Scientist: The target is the peptide methionine sulfoxide reductase MsrB from Pseudomonadota.

Target sequence: MSNKISKTEAEWRAQLTPEQFAICREKGTERAFTGHYHDCHEPGIYRCVCCGKALFDSNTKFDSGSGWPSFWQPVQADNVATAEDRSFFMRRTEVVCADCGAHLGHVFDDGPKPTGLRYCINSASLRLDRTGKVDSPDGA

Starting binder: SEELFVELAMKIFEEYLKKNKIGDSEKILELFKKYNERFIENYAKIYEKAPPEEREIILKRFKNDIPMEKEYFFQEYIEPR

In silico complex, binder last:
């Protein structure tokens, strides 16, 4: 399946900072407690830094203690996609942007009610939109 | 309770080193402990403040997250790209 938004590596590198590219396009993980949003409590919509898709509402953000921003559900289930990530001796569920395939982080079943889920997301994959509009019609 | 999280983190890391056939020198263990100091301290604080029924889930999160920190450390210090 091709992504709804598809760009070349050169196009992504031109658009993204080196850190954003390493995390979103090369499946990196930012170091705990270093991202912009791990301790952010401001209201708004967290959007994919690559394509602008609305991913998480600040209302679902919670303090997990993990050093990464954590959410108990996305704004819409279909705005993210999951894939099994089988590293050498770990099984994790990767979370990606449904539109452009940006690596966001992982989801665990150790989260709070009501979902019991913890979306553990790299700050570098997100941009906080403080306007609060999920369906912002900027036109791409 | 910080001692609990230190012991748990070191046990997990030692098992990781053993599975990957990496020698566990005192230096590597010391760097791992220092690298995760803030992470361990933060989880210990959350655990102490939590109601008893939430402590099991907090330990589960720590275990899920400490492999992530260990993996990052491993990539930077043991198997750099």
């Amino acid at each position: 399946m091709s992504n709804k938004i598809s760009k070349t590596e050169a196009e992504w590198r031109a658009q993204l900072t080196p850190e954003q590219f390493a995390i979103c396009r090369e499946k990196g993980t930012e170091r705990a407690f270093t991202g912009h949003y791990h301790d952010c409590h401001e209201p708004g919509i967290y959007r994919c830094v690559c394509c602008g898709k609305a991913l998480f509402d600040s209302n679902t953000k919670f303090d997990s203690g993990s050093g990464w921003p954590s959410f108990w559900q996305p704004v819409q289930a279909d705005n993210v996609a999951t894939a099994e990530d089988r590293s050498f001796f770990m099984r994790r569920t990767e979370v990606v942007c449904a539109d452009c395939g940006a690596h966001l982080g992982h989801v665990f079943d150790d989260g709070p009610k009501p979902t019991g889920l913890r979306y553990c997301i790299n700050s570098a994959s997100l941009r906080l939109d403080r306007t609060g509009k999920v369906d912002s019609p900027d036109g791409a | 309770s910080e001692e609990l999280f230190v012991e748990l983190a070191m046990k997990i890391f030692e098992e990781y080193l053993k599975k990957n056939k990496i020698g566990d020198s005192e230096k590597i263990l010391e760097l791992f402990k220092k690298y995760n100091e803030r992470f361990i301290e933060n989880y210990a604080k959350i655990y102490e403040k939590a109601p008893p029924e939430e402590r099991e889930i907090i330990l589960k999160r720590f275990k899920n997250d400490i492999p992530m920190e260990k993996e990052y450390f491993f990539q930077e210090y043991i198997e750099p790209r």

All structures and outcomes here come from computer prediction, with nothing measured in the lab.

What does I46Q+D65T+M68E do to the binder?

Colleague: Predicted binding is about the same, so the start remains the incumbent. Q46 hydrogen-bonds to the target's S64 backbone. T65 reduces a salt bridge with target R118 to a hydrogen bond, while E68 gains a salt bridge with target R92. These changes may offset one another.

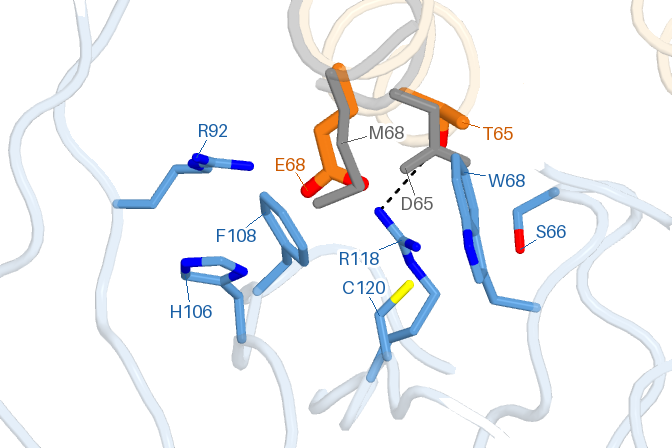
M68E and D65T near target W68, R92 and R118, with old side chains gray, new ones orange and target residues blue. Dashes in these pictures mark polar contacts in a single prediction; the description keeps to bonds found in a majority of the models.

Scientist: How about Y16R+K19R+R38K?

Colleague: It is neither a better nor a poorer predicted binder, and is set aside. R16 still lies against target F89, K38 keeps arginine's contact with target F33, and position 19 has no steady partner either way.

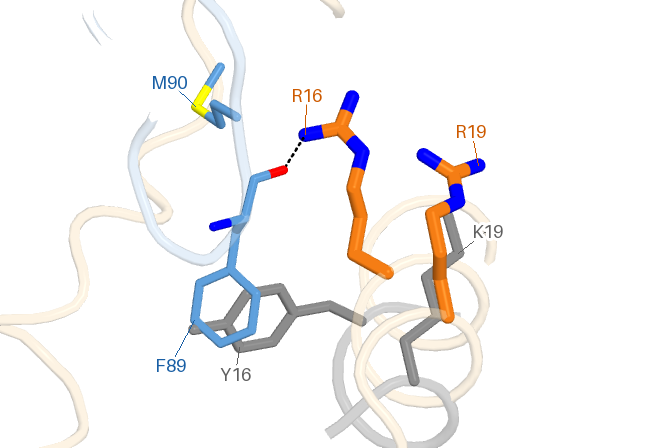
Y16R and K19R beside target F89 and M90.

Scientist: And R38M+Y43Q+R61Y?

Colleague: That is a far poorer predicted binder, with no reliable placement on the target. In the incumbent, R38 touches target F33, Y43 covers target G65 and S66, and R61 hydrogen-bonds to the target's D110 backbone. Any of the three mutations could be responsible.

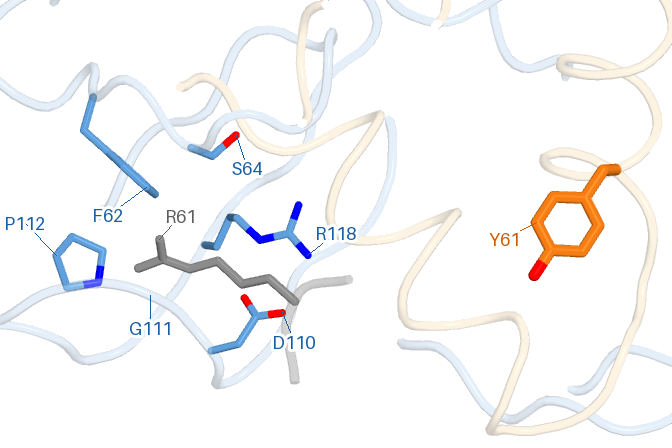
R61Y laid onto the earlier pose, near target D110 and R118.

Scientist: What happens with Y16F+F39L?

Colleague: This mutant is a better predicted binder and becomes the incumbent. Without the hydroxyl, F16 touches target F88 as well as F89, plausibly suiting that greasy pair. The smaller L39 keeps its contacts with target F33 and S66, and binder D65 now also meets S66. Neither mutation can claim the gain alone.

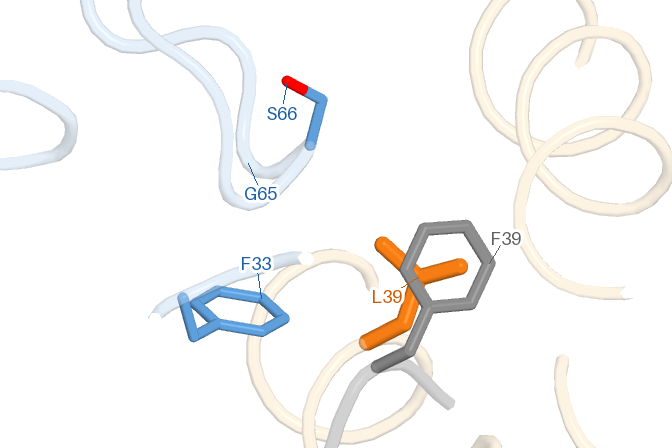
F39L beside target F33, G65 and S66.

Scientist: What about N64W+K70F+E71F?

Colleague: It is a poorer predicted binder, so the incumbent stays. W64 spreads over target M90, R92 and F108 but gives up asparagine's hydrogen bond to target D110. F70 keeps lysine's partners, and F71 trades a salt bridge with target R92 for a graze of F88. The added rings apparently cannot repay the lost polar bonds.

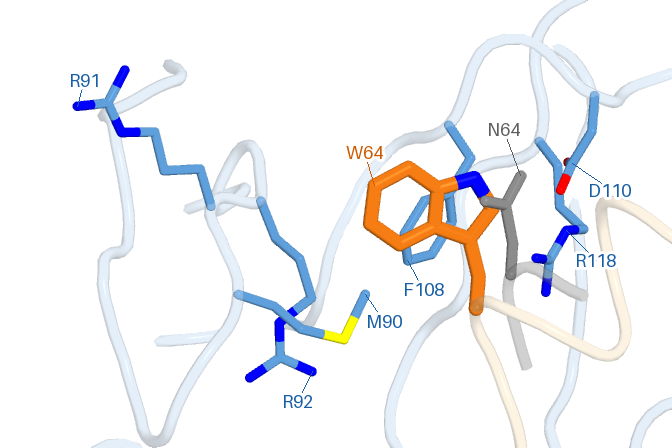
N64W among target M90, R92, F108 and D110.

Scientist: How does F16L+R61L+E71M fare?

Colleague: It comes out a far poorer predicted binder, whose position is too uncertain to read contacts from. It removes the ring facing target F88 and F89, the hydrogen bond to the target's D110 backbone and the salt bridge to target R92. Both mutants that replace R61 fare badly, which is suggestive, though each carries other mutations.

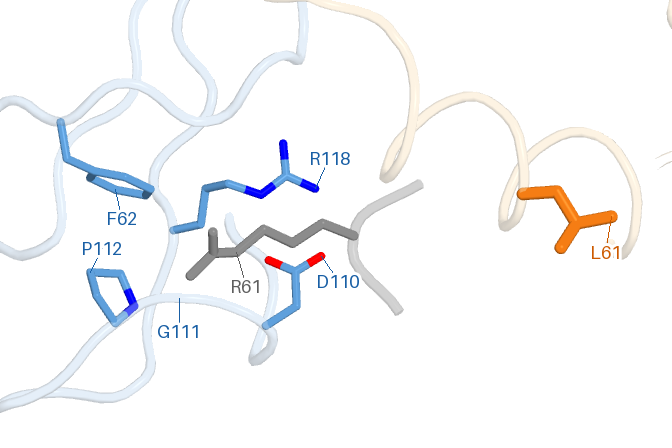
R61L superimposed on the earlier pose, near target D110 and R118.

Scientist: What comes of R38I+D65E?

Colleague: A much poorer predicted binder, again without a trustworthy pose. The incumbent's D65 sits against target S66 and pairs with target R118. Glutamate keeps the charge but may be too long for that space. Losing R38 beside target F33 could also matter.

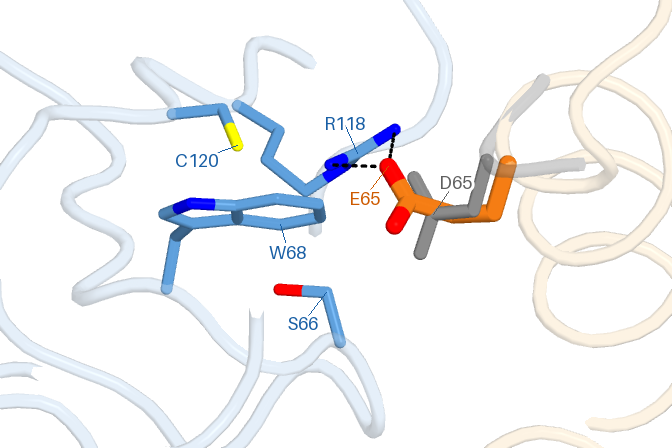
D65E near target S66, W68 and R118.

Scientist: And Y43K+I46W+P67G?

Colleague: We get a better predicted binder, and it takes over as incumbent. Where I46 only brushed the target's D63–G65 loop, W46 rests against it. Glycine leaves its backbone exposed, which may suit a flat ring. K43 keeps tyrosine's hydrogen bond to the target's S64 backbone and adds one to S66, while G67 gives up most of proline's contact with target F89 and M90. Improved loop coverage is a plausible explanation.

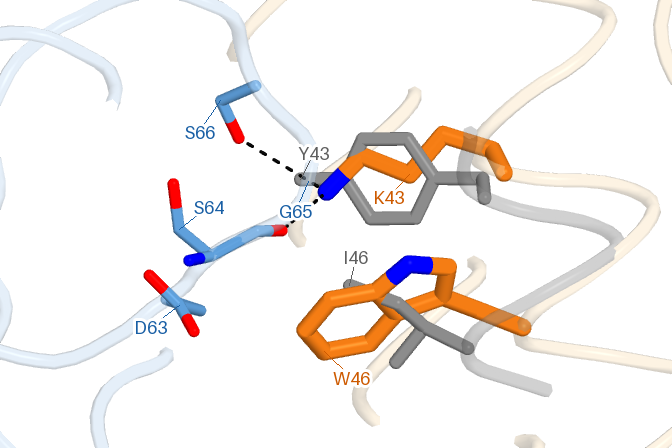
Y43K and I46W along target D63, S64, G65 and S66.

Scientist: What does F16Y+L39I change?

Colleague: Predicted binding hardly moves, and the incumbent holds. Y16 loses steady contact with target F88, while I39 meets target F33 and S66 as leucine does. Elsewhere, gains and losses seem to balance.

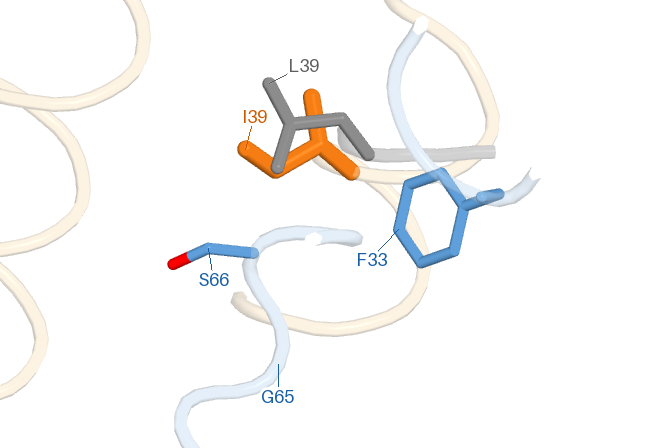
L39I next to target F33 and S66.

Scientist: How about N42T+K70V+Q75R?

Colleague: That makes a better predicted binder, and all three are carried forward. Position 42 switches from target F33 to G65. V70 settles against target F89, where lysine merely skimmed M90. Q75 had no steady partner, but the longer R75 hydrogen-bonds to the target's K27 backbone, perhaps securing that edge. Their separate contributions are unknown.

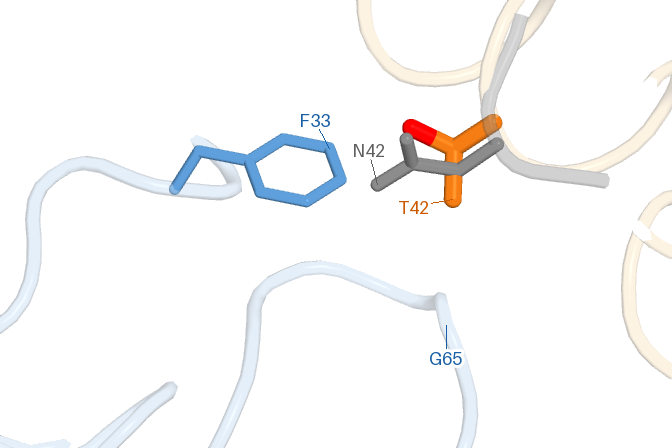
N42T near target F33 and G65.

Scientist: And K60L alone?

Colleague: It is an equally good predicted binder, and lysine stays. Leucine still touches target D110 but cannot form the salt bridge with target D109, so that bridge appears dispensable.

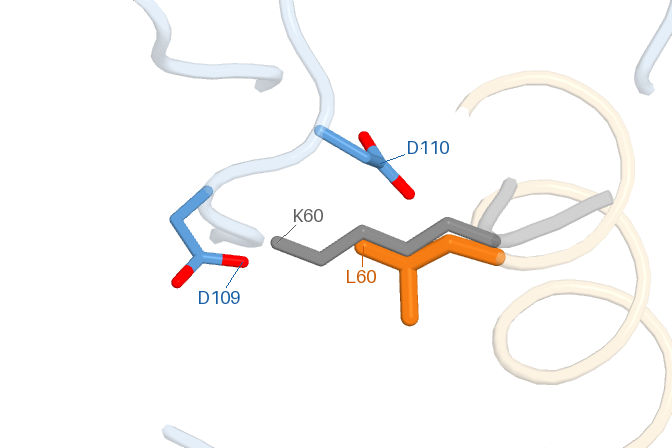
K60L beside target D109 and D110.

Scientist: What does E69Q do?

Colleague: This mutation alone gives a better predicted binder, our new incumbent. Glutamine still lies against target W68, though glutamate's hydrogen bond to the target's A32 backbone disappears. The contacts don't explain the gain. Possibly a neutral amide is cheaper than a charge to shield from water beside tryptophan.

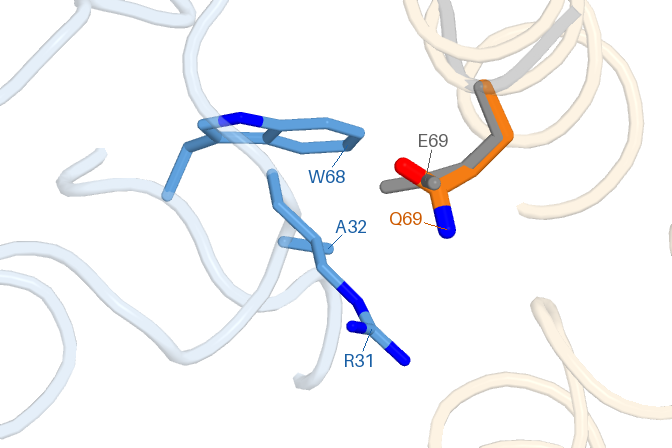
E69Q near target R31, A32 and W68.

Scientist: What about R38V+E71I+Y72R?

Colleague: As a predicted binder it is level with the incumbent, which we keep. V38 still touches target F33. I71 loses polar bonds to target T29 and R92 but meets F88 and M90. R72 exchanges contact with target E30 and R31 for a hydrogen bond to the T29 backbone. So E71's salt bridge is replaceable, at least in this combination.

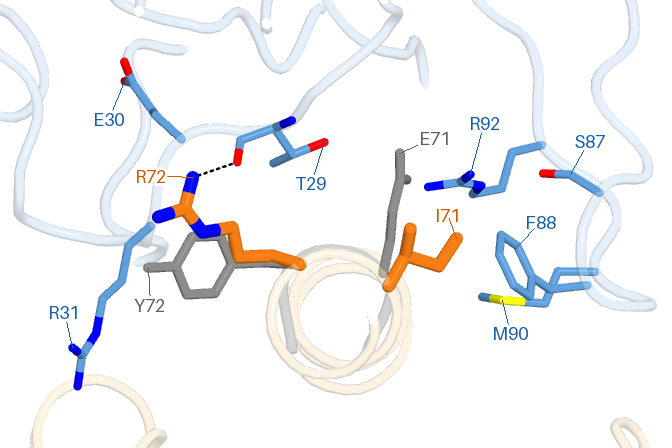
E71I and Y72R near target T29, R31, F88 and R92.

Scientist: How does R38F+N64S do?

Colleague: It is a poorer predicted binder and is dropped. F38 still touches target F33, and S64 retains both the contact with target F108 and the hydrogen bond to target D110. With the same partners throughout, the contacts leave the decline unexplained.

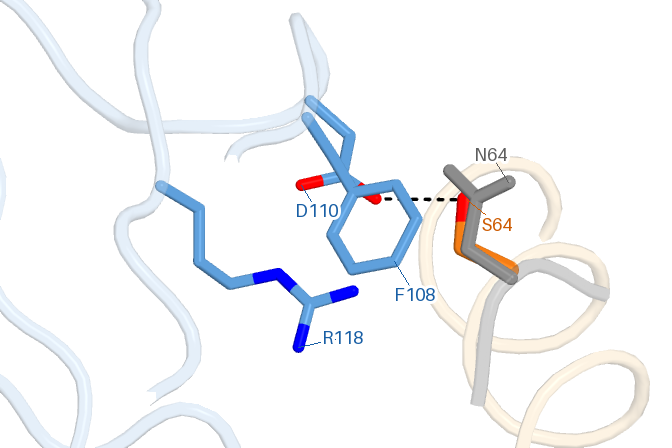
N64S beside target F108, D110 and R118.

Scientist: And W46R+D65L+Y72H?

Colleague: That mutant is a far poorer predicted binder, with no dependable binding arrangement. It removes the tryptophan on the target's D63–G65 loop and shrinks the ring against target E30 and R31. Leucine also cannot reproduce D65's polar bonds to target S66 and R118. The blame can't be apportioned.

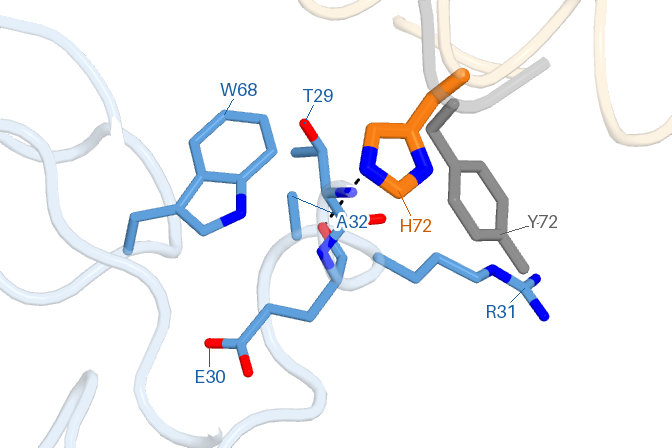
Y72H near target E30, R31 and W68.

Scientist: What about K11S+Y35L+F74Y?

Colleague: It is a better predicted binder and replaces the incumbent. Position 11 has no steady target contact before or after, L35 still meets target R31, and Y74 still meets target F88. The new contacts arise elsewhere: binder Q69, E71 and R75 rest against target A32, T29 and G28, respectively. The benefit may therefore be indirect, through a small shift in how the binder sits.

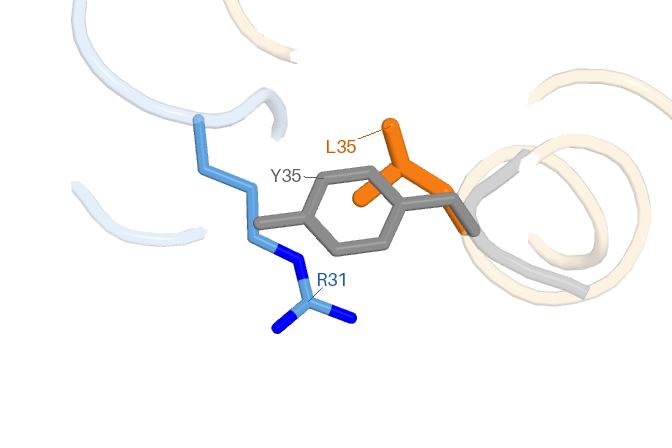
Y35L beside target R31.

Scientist: Which design is best overall?

Colleague: That latest incumbent, a far better predicted binder than the start. It carries K11S+Y16F+Y35L+F39L+N42T+Y43K+I46W+P67G+E69Q+K70V+F74Y+Q75R.

Final binder: SEELFVELAMSIFEEFLKKNKIGDSEKILELFKKLNERLIETKAKWYEKAPPEEREIILKRFKNDIGMQVEYFYREYIEPR

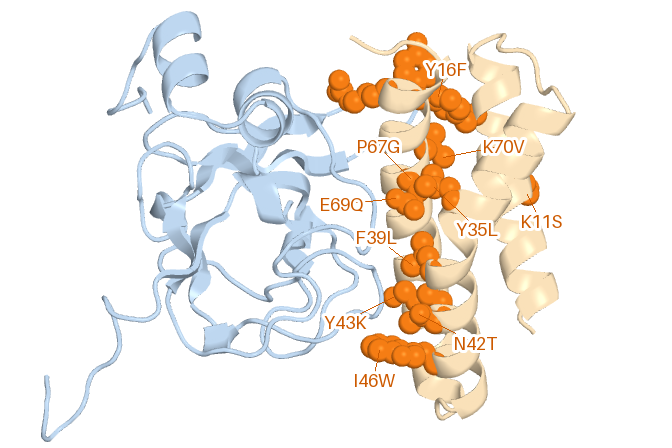
The whole final complex, with the target pale blue, the binder pale orange and side chains that differ from the start as orange spheres.

Scientist: So what does this target want from a binder?

Colleague: The predictions favor close coverage of its loops, combined with well-placed polar bonds. On the binder's second helix, that means an aliphatic residue at 39 against target F33 and S66, with threonine at 42, lysine at 43 and tryptophan at 46 along the target's D63–S66 loop.

On the third helix, they favor keeping R61 and N64 for hydrogen bonds to target D110, and the short, acidic D65 for target S66 and R118. M68 supplies nonpolar contact with target W68 and F108, and neutral glutamine is preferred to glutamate at 69. At the edges, the best design has aromatic residues at 16 and 74 against target F88, and a long hydrogen-bond donor at 75 reaching the target's K27 backbone. Position 60 can do without its charge.

They argue against replacing R61 or N64, or putting glutamate or leucine at 65, although threonine there is tolerated in one combination. Those warnings, like most of the gains, come from mutants with several mutations. Only the benefit of Q69 and the tolerance of L60 are seen in isolation.